The target is a CdiI immunity protein domain-containing protein from Enterobacterales.

Target sequence: MDKNIEKPCELDNLVIIYFGQDCDIFDENCDFDNLLNEYLNTSSAFSLRMLLANLSELNGQSDRYEVLLGRYNGEFAPERWGLTAQEWLDIVNQRLIDYMHEKGYSTELSHF

Starting minibinder sequence: MTRAEKAILKAVRAIKRMFQRAKANPEAKGDHSLDGVYELGIAAVSRFGLEPADEQKGLDLIEEAYKEVQ

The two are predicted to dock like this:
């Protein structure tokens, strides 16, 4: 039987894989924009819609920063880029929407 | 290093760190337990859109890391 931990969250992929402690694998300077572009440019429209849904749900929660810290246990460190957690979430959400519009992907979430 | 190799290496390194945290805290549950970390790793590798052979390499490395911490 599938559980919530068996339904992967696309935010996990972004945070753990691209913005984690070993971000220099994808960009030797761990540049925020380069890392985010690498994720966006290698992700399917479906994956990006899932990320948008994850961010929308998270941003509706009053404890969203505690959720990020608890779930990622040291992998979520926006201060590395001089950002608060709020700034990180806002920038990522806006960049995702802009990218999806540029690619012609739907940003409607009525099916989630 | 290819894009696939980079994605796999990053995923495996991150998941290994999470395995060590879960092993150090045996009371951890859900996403923070050894089983939870394993499922996260499998899901992460499966979402890279890799060719089947590259995806399987990543899955095998996650499995090997899981065995090492049990």

Structures and outcomes alike are computed rather than measured, each effect coming from a comparison of predicted interfaces.

Round 1 makes Arg17→Pro in helix 1 of the starting binder, which serves as the parent. Taken alone, this variant is predicted to bind less tightly. Arg17 forms salt bridges with target Asp22 and Glu75 and lies against target Gln21, to which it hydrogen-bonds. With proline, the binder cannot be placed reliably on the target. Proline offers no charge and tends to break helices, and either property could be responsible.

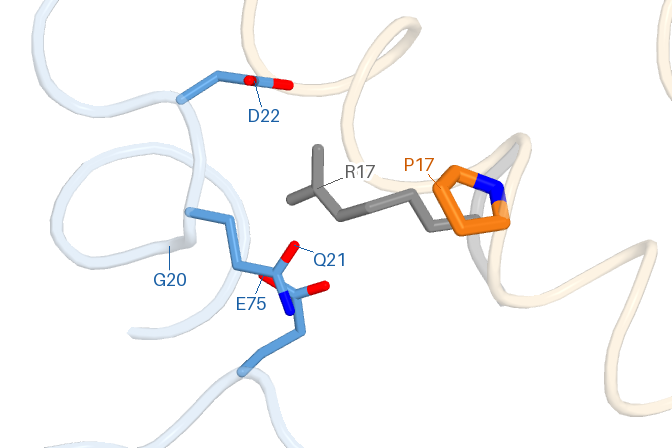
Arg17→Pro laid onto the parent's pose near target Gln21, Asp22 and Glu75, with the old side chain gray, the new one orange and target residues blue. Each close-up shows one of several predicted models, with close polar atoms joined by dashes; the text counts only contacts that most of the models share.

Round 2 makes Arg21→Lys, one turn further along helix 1. The predicted affinity roughly equals that of the parent, which is retained. Lysine keeps arginine's hydrogen bond to the backbone of target Asn73 but gives up its packing there and its salt bridge with target Glu75. Binder His32 and Arg47 also lose contacts. The salt bridge from this position therefore appears dispensable.

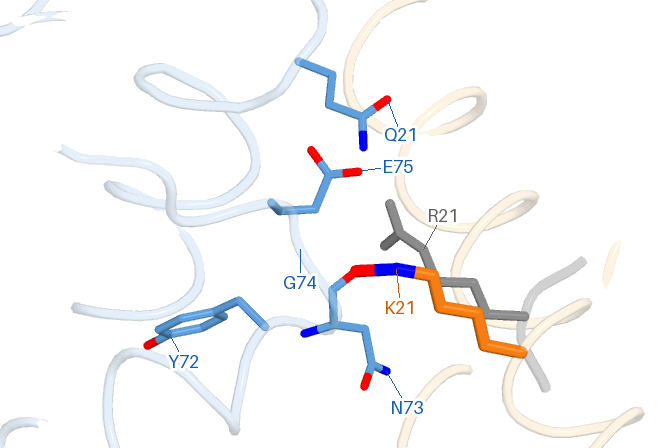
Arg21→Lys beside target Asn73, Gly74 and Glu75.

In round 3, if Lys10→His is built into helix 1, the target is expected to find the binder an essentially unchanged partner, so the parent stands. Lysine lies among target Ile17, Tyr18, Asp22, Ile25 and Phe26, hydrogen-bonding to the backbone of Ile17 and Asp22. Histidine fills much the same space and bonds to the backbone of target Ile16 and Ile17. One sizeable polar residue seems to serve about as well as the other.

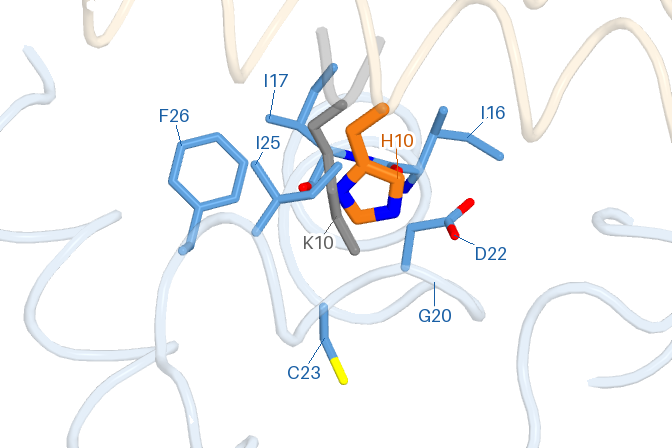
Lys10→His among target Ile16, Ile17, Asp22, Ile25 and Phe26.

Round 4 makes Arg17→Leu in helix 1. The verdict on predicted binding: worsened. No dependable arrangement of the complex emerges. Leucine is comfortable in a helix, so backbone disruption is an unlikely explanation. What it shares with proline is an inability to pair with target Asp22 and Glu75, which points to the loss of arginine's polar interactions.

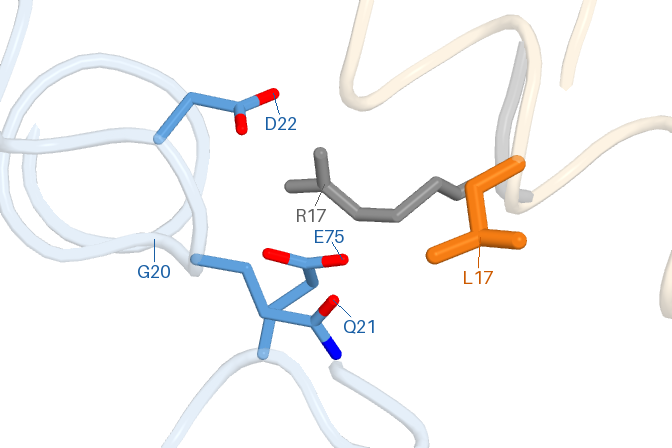
Arg17→Leu laid onto the parent's pose near target Gln21, Asp22 and Glu75.

Round 5 makes Arg47→Ile in helix 2. On its own, this variant is expected to hold the target less tightly than the parent. Arg47 merely rests against target Pro8, yet with isoleucine the binder's placement becomes uncertain. So modest a contact does not explain the setback.

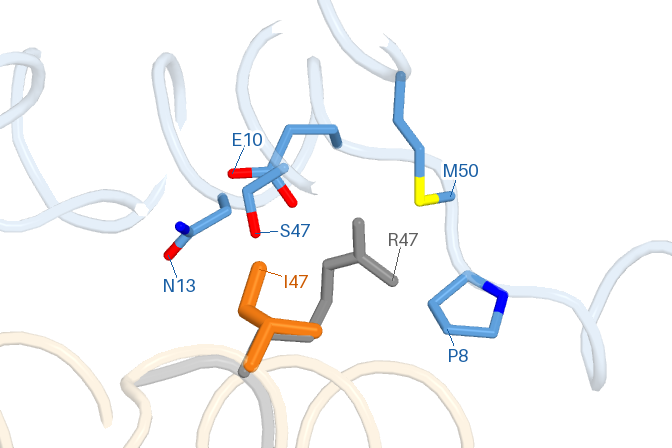
Arg47→Ile laid onto the parent's pose near target Pro8, Glu10 and Asn13.

Round 6 makes Arg47→Met. The computed affinity about matches the parent's, and the change is not kept. Methionine preserves the contact with target Pro8 and extends it to Cys9, while binder Arg3 gains a hydrogen bond to target Tyr18 and binder Lys10 swaps one backbone partner for another. Position 47 apparently needs no charge, and methionine's flexible, unbranched chain may stand in for the stem of arginine.

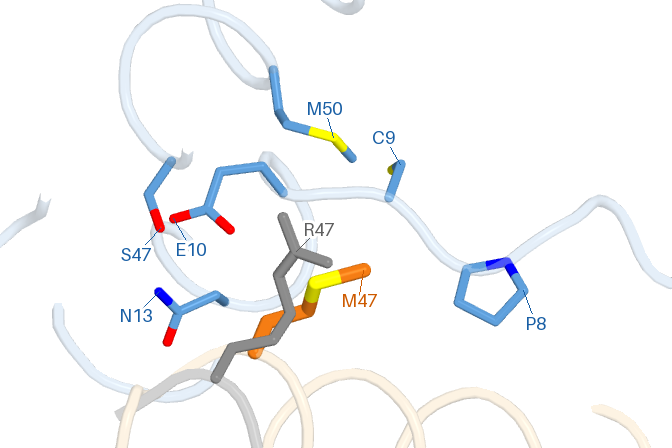
Arg47→Met beside target Pro8, Cys9 and Glu10.

In round 7, if Ala44→Lys is introduced into helix 2, the target is predicted to find a looser partner. Alanine only grazes target Asn13 and Ile17, and the lysine variant yields no trustworthy binding geometry. A plausible reading is that the site would partly bury the new charge, and stripping water from a charged group is costly.

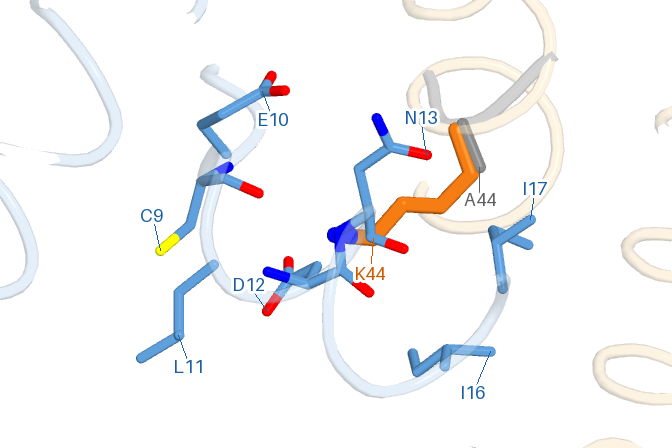
Ala44→Lys laid onto the parent's pose near target Asp12, Asn13, Ile16 and Ile17.

Round 8 makes Ala7→Val in helix 1. The verdict on modelled binding: steady, and the parent is retained. Alanine is at the edge of contact with target Ile17 and Phe26, whereas valine reaches the Phe26 ring. Binder Lys10, however, loses its packing against target Tyr18 and its hydrogen bond to the backbone of target Asp22, so gain and loss may cancel.

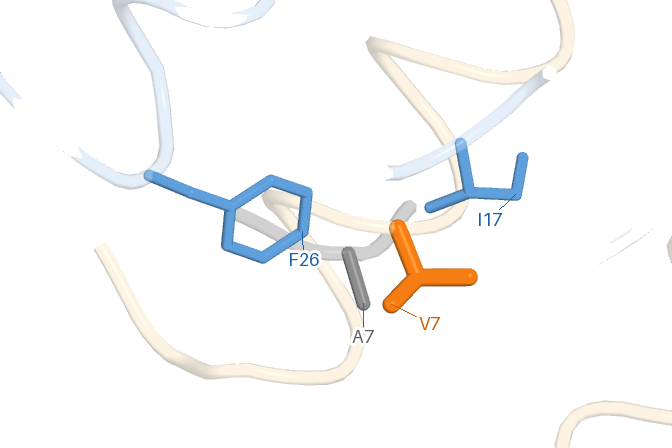
Ala7→Val beside target Ile17 and Phe26.

Round 9 makes Arg47→Lys in helix 2. Taken alone, this variant is predicted to bind about as tightly as the parent, which it does not replace. Lysine trades the contact with target Pro8 for a salt bridge with target Glu10. Elsewhere, binder Asp31 comes close to the like charge of target Asp12. That repulsion may offset the new bridge, or the bridge may be worth little in competition with water.

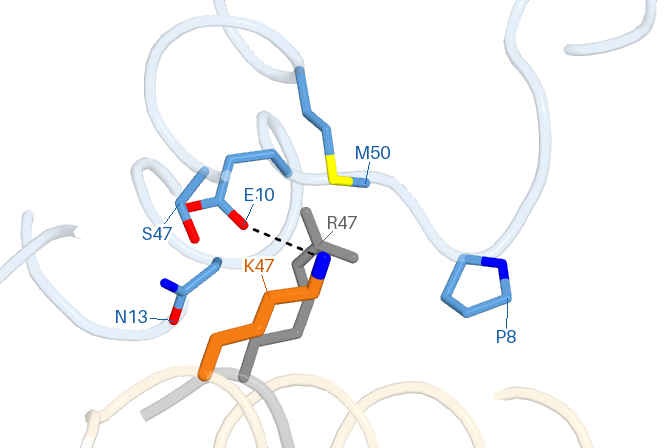
Arg47→Lys beside target Pro8, Glu10 and Asn13.

Round 10 makes Arg17→Glu in helix 1. The predicted affinity trails that of the parent, and the complex has no well-defined arrangement. In the parent's geometry, glutamate would present a negative charge to target Asp22 and Glu75, the very residues arginine bridges. Proline, leucine and glutamate differ widely, so their shared outcome suggests that this acidic patch needs a positive partner.

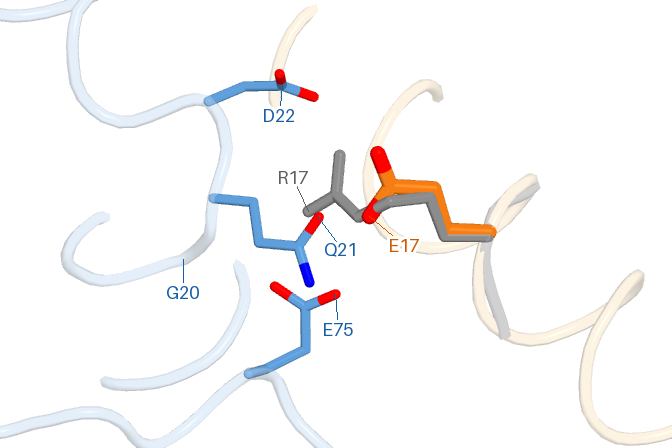
Arg17→Glu laid onto the parent's pose near target Gln21, Asp22 and Glu75.

In round 11, if Arg47→His is placed in helix 2, the target is expected to find much the same partner, and arginine stays. Histidine leaves target Pro8, hydrogen-bonds to target Glu10 and lies against target Asn13 and Ile17. In the binder's loop, His32 finds new backbone partners while Asp31 loses its salt bridge with target Arg71. The contacts are redistributed with no evident net benefit.

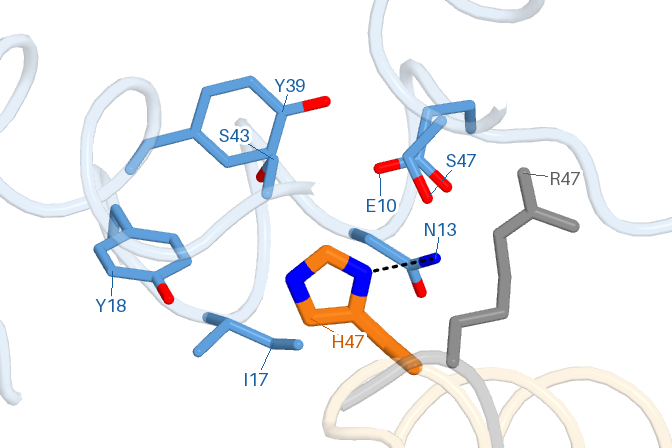
Arg47→His beside target Glu10, Asn13 and Ile17.

Round 12 makes Arg47→Leu. The verdict on computed binding: worsened. As with isoleucine, no reliable complex shows what becomes of the contact with target Pro8. Since methionine is tolerated, along with lysine and histidine, hydrophobicity alone is an unlikely cause. The branched aliphatic shape may fit poorly here, though the contacts cannot confirm it.

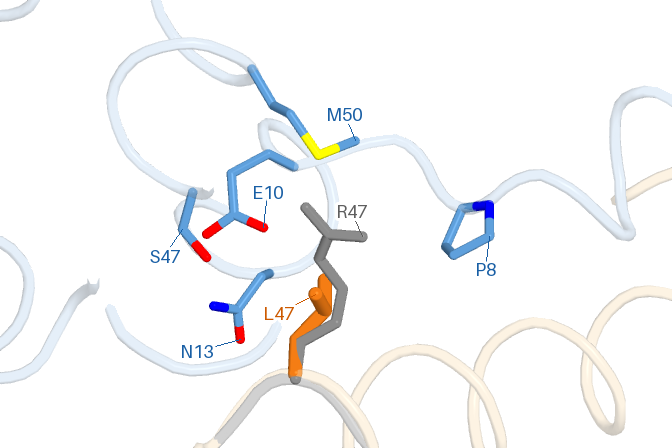
Arg47→Leu laid onto the parent's pose near target Pro8, Glu10 and Asn13.

Round 13 makes Lys10→Ala in helix 1. By itself, this change is predicted to give far tighter binding, and the variant becomes the parent. Lysine's backbone hydrogen bonds to target Ile17 and Asp22 disappear, as does most of its packing, leaving alanine against Ile17 alone. Binder Arg3 also loses a salt bridge with target Glu38.

These losses do not account for the gain. One inference is that a bulky polar residue, whether lysine or histidine, crowds the nonpolar surface of target Ile17, Ile25 and Phe26 and must shed water to sit there. Alanine would avoid both costs, and it favors a helix as well.

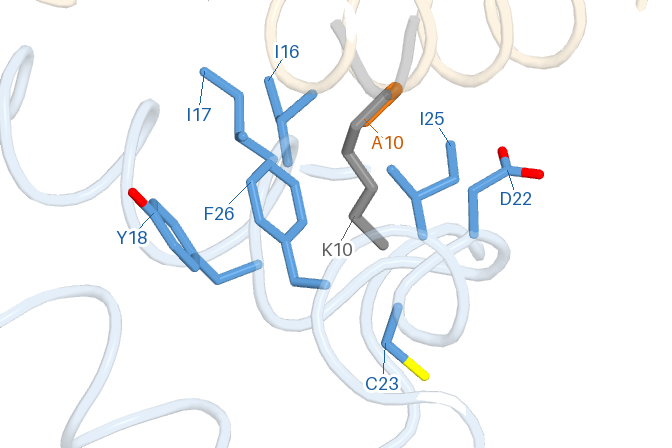
Lys10→Ala among target Ile17, Tyr18, Asp22, Ile25 and Phe26.

Round 14 makes Ala44→Ile in helix 2. The predicted affinity exceeds that of the parent, and the change is carried forward alongside Ala10. Where alanine only brushes target Asn13, isoleucine settles against target Asp12, Ile16 and Ile17. Filling this space seems to outweigh the loss of binder Arg17's hydrogen bond to target Gln21 and binder Leu40's contact with target Ile16. The contrast with lysine, tried on the earlier parent, suggests that the site welcomes bulk when it is nonpolar.

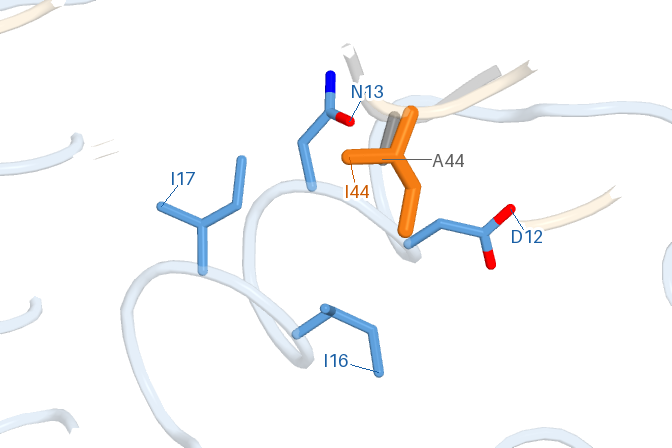
Ala44→Ile beside target Asp12, Asn13, Ile16 and Ile17.

In round 15, if Arg21→Tyr is built into helix 1, the target is predicted to find an about equally tight partner, so the parent stands. Arginine touches target Asn73 and Gly74, hydrogen-bonds to the Asn73 backbone and pairs with target Glu75. Tyrosine only leans on Asn73, again implying that the polar contacts here contribute little.

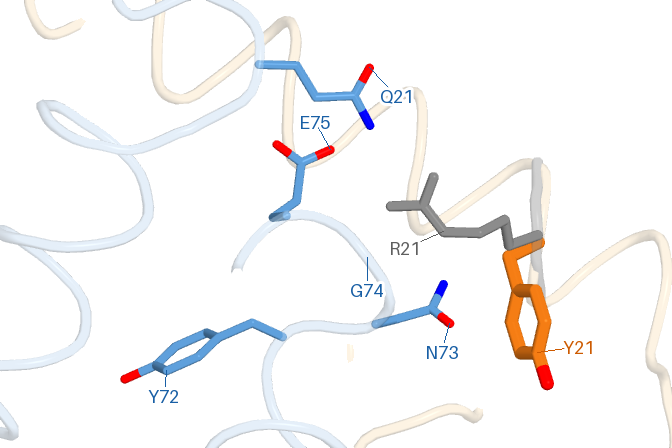
Arg21→Tyr beside target Asn73, Gly74 and Glu75.

Round 16 makes Arg21→Ser. The verdict on predicted binding: steady, and the change is set aside. Serine replaces arginine's contacts with a hydrogen bond to target Asn73, while binder Arg47 loses one to the backbone of target Cys9. With charged, aromatic and small polar residues all accepted, position 21 appears permissive, unlike position 17, although both arginines reach target Glu75.

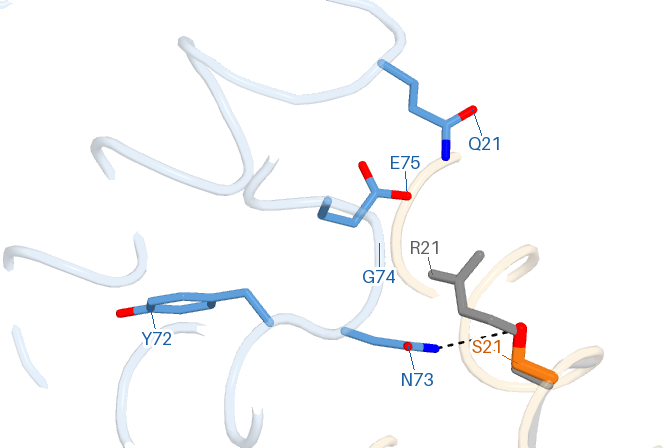
Arg21→Ser beside target Asn73, Gly74 and Glu75.

Round 17 makes Arg3→Glu near the start of helix 1. Taken alone, this variant is expected to bind less tightly than the parent. Arginine rests on target Thr42 and hydrogen-bonds to both its side chain and its backbone. Glutamate forfeits these contacts and sits near target Glu38. Repulsion, the lost bonds or both probably outweigh the packing that binder Ala10 and His32 gain elsewhere.

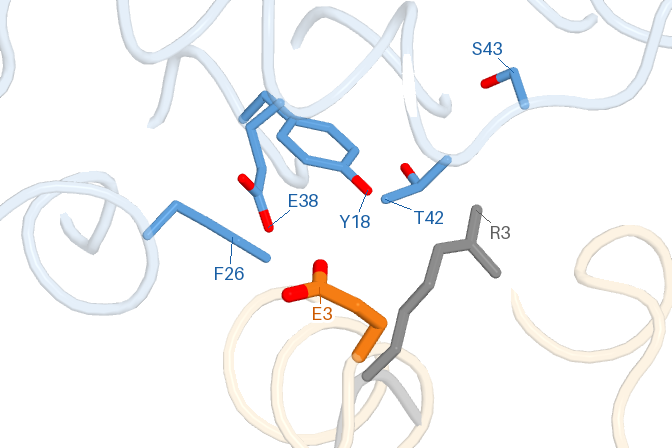
Arg3→Glu beside target Glu38 and Thr42.

Round 18 makes Asp31→Ile in the binder's loop. The predicted affinity far exceeds that of the parent, and the change is kept. Aspartate forms a salt bridge with target Arg71, whereas isoleucine lies against that arginine and makes a backbone-to-backbone hydrogen bond with target Ile5. Binder His32 also comes to rest on Arg71, binder Ala10 reaches target Phe26, and the backbone of binder Ile44 bonds to target Asn13, while binder Arg3, Ala7 and Met18 each lose a contact.

Arginine has a hydrocarbon stem as well as a charged tip, so it can accept a nonpolar neighbor. Such packing may seat the loop better, and removing a negative charge near target Asp12 could also help.

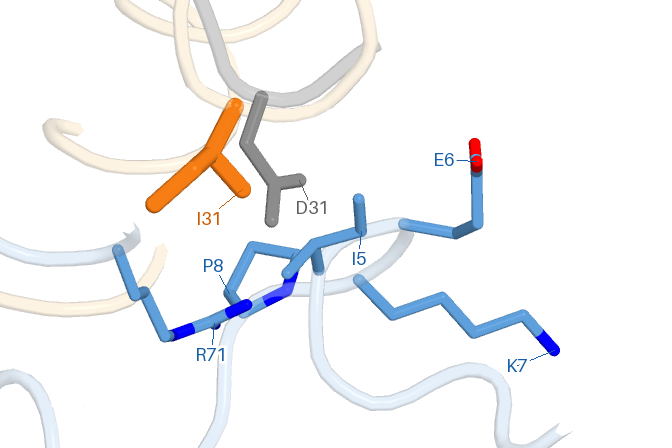
Asp31→Ile, with the previous binder laid onto the new pose, near target Ile5, Pro8 and Arg71.

The best design of the series carries Lys10→Ala + Asp31→Ile + Ala44→Ile. It is predicted to bind far more tightly than the starting binder, and its interface is modelled with confidence.

Final sequence: MTRAEKAILAAVRAIKRMFQRAKANPEAKGIHSLDGVYELGIAIVSRFGLEPADEQKGLDLIEEAYKEVQ

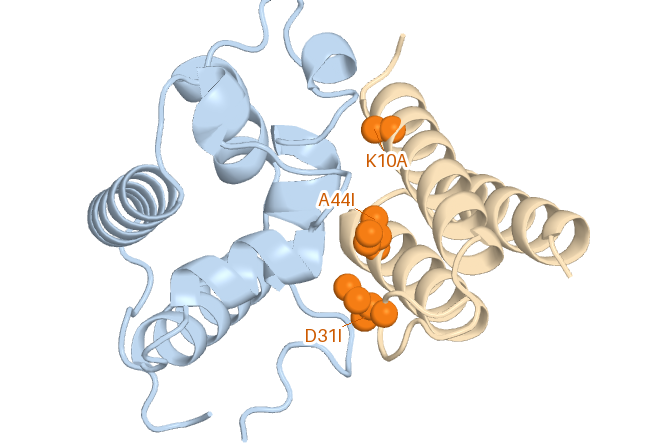
The whole final complex, with the target pale blue, the binder pale orange and the side chains that differ from the start as orange spheres.

The predictions favor a binder that combines well-placed positive charge with closely fitted nonpolar side chains. On helix 1, they favor arginine at 17 facing target Asp22 and Glu75, arginine over glutamate at 3 beside target Thr42, and a small alanine at 10 against target Ile17 and Phe26. They favor isoleucine both at loop position 31, against target Arg71, and at position 44 of helix 2, against the target helix bearing Asp12, Asn13 and Ile17. Binder position 21 accepts varied side chains, position 7 takes alanine or valine, and position 47 takes arginine, lysine, methionine or histidine. The choices predicted to be best avoided in the binder are replacing Arg17, an acid at 3 or 31, a bulky polar residue at 10, lysine at 44, and leucine or isoleucine at 47.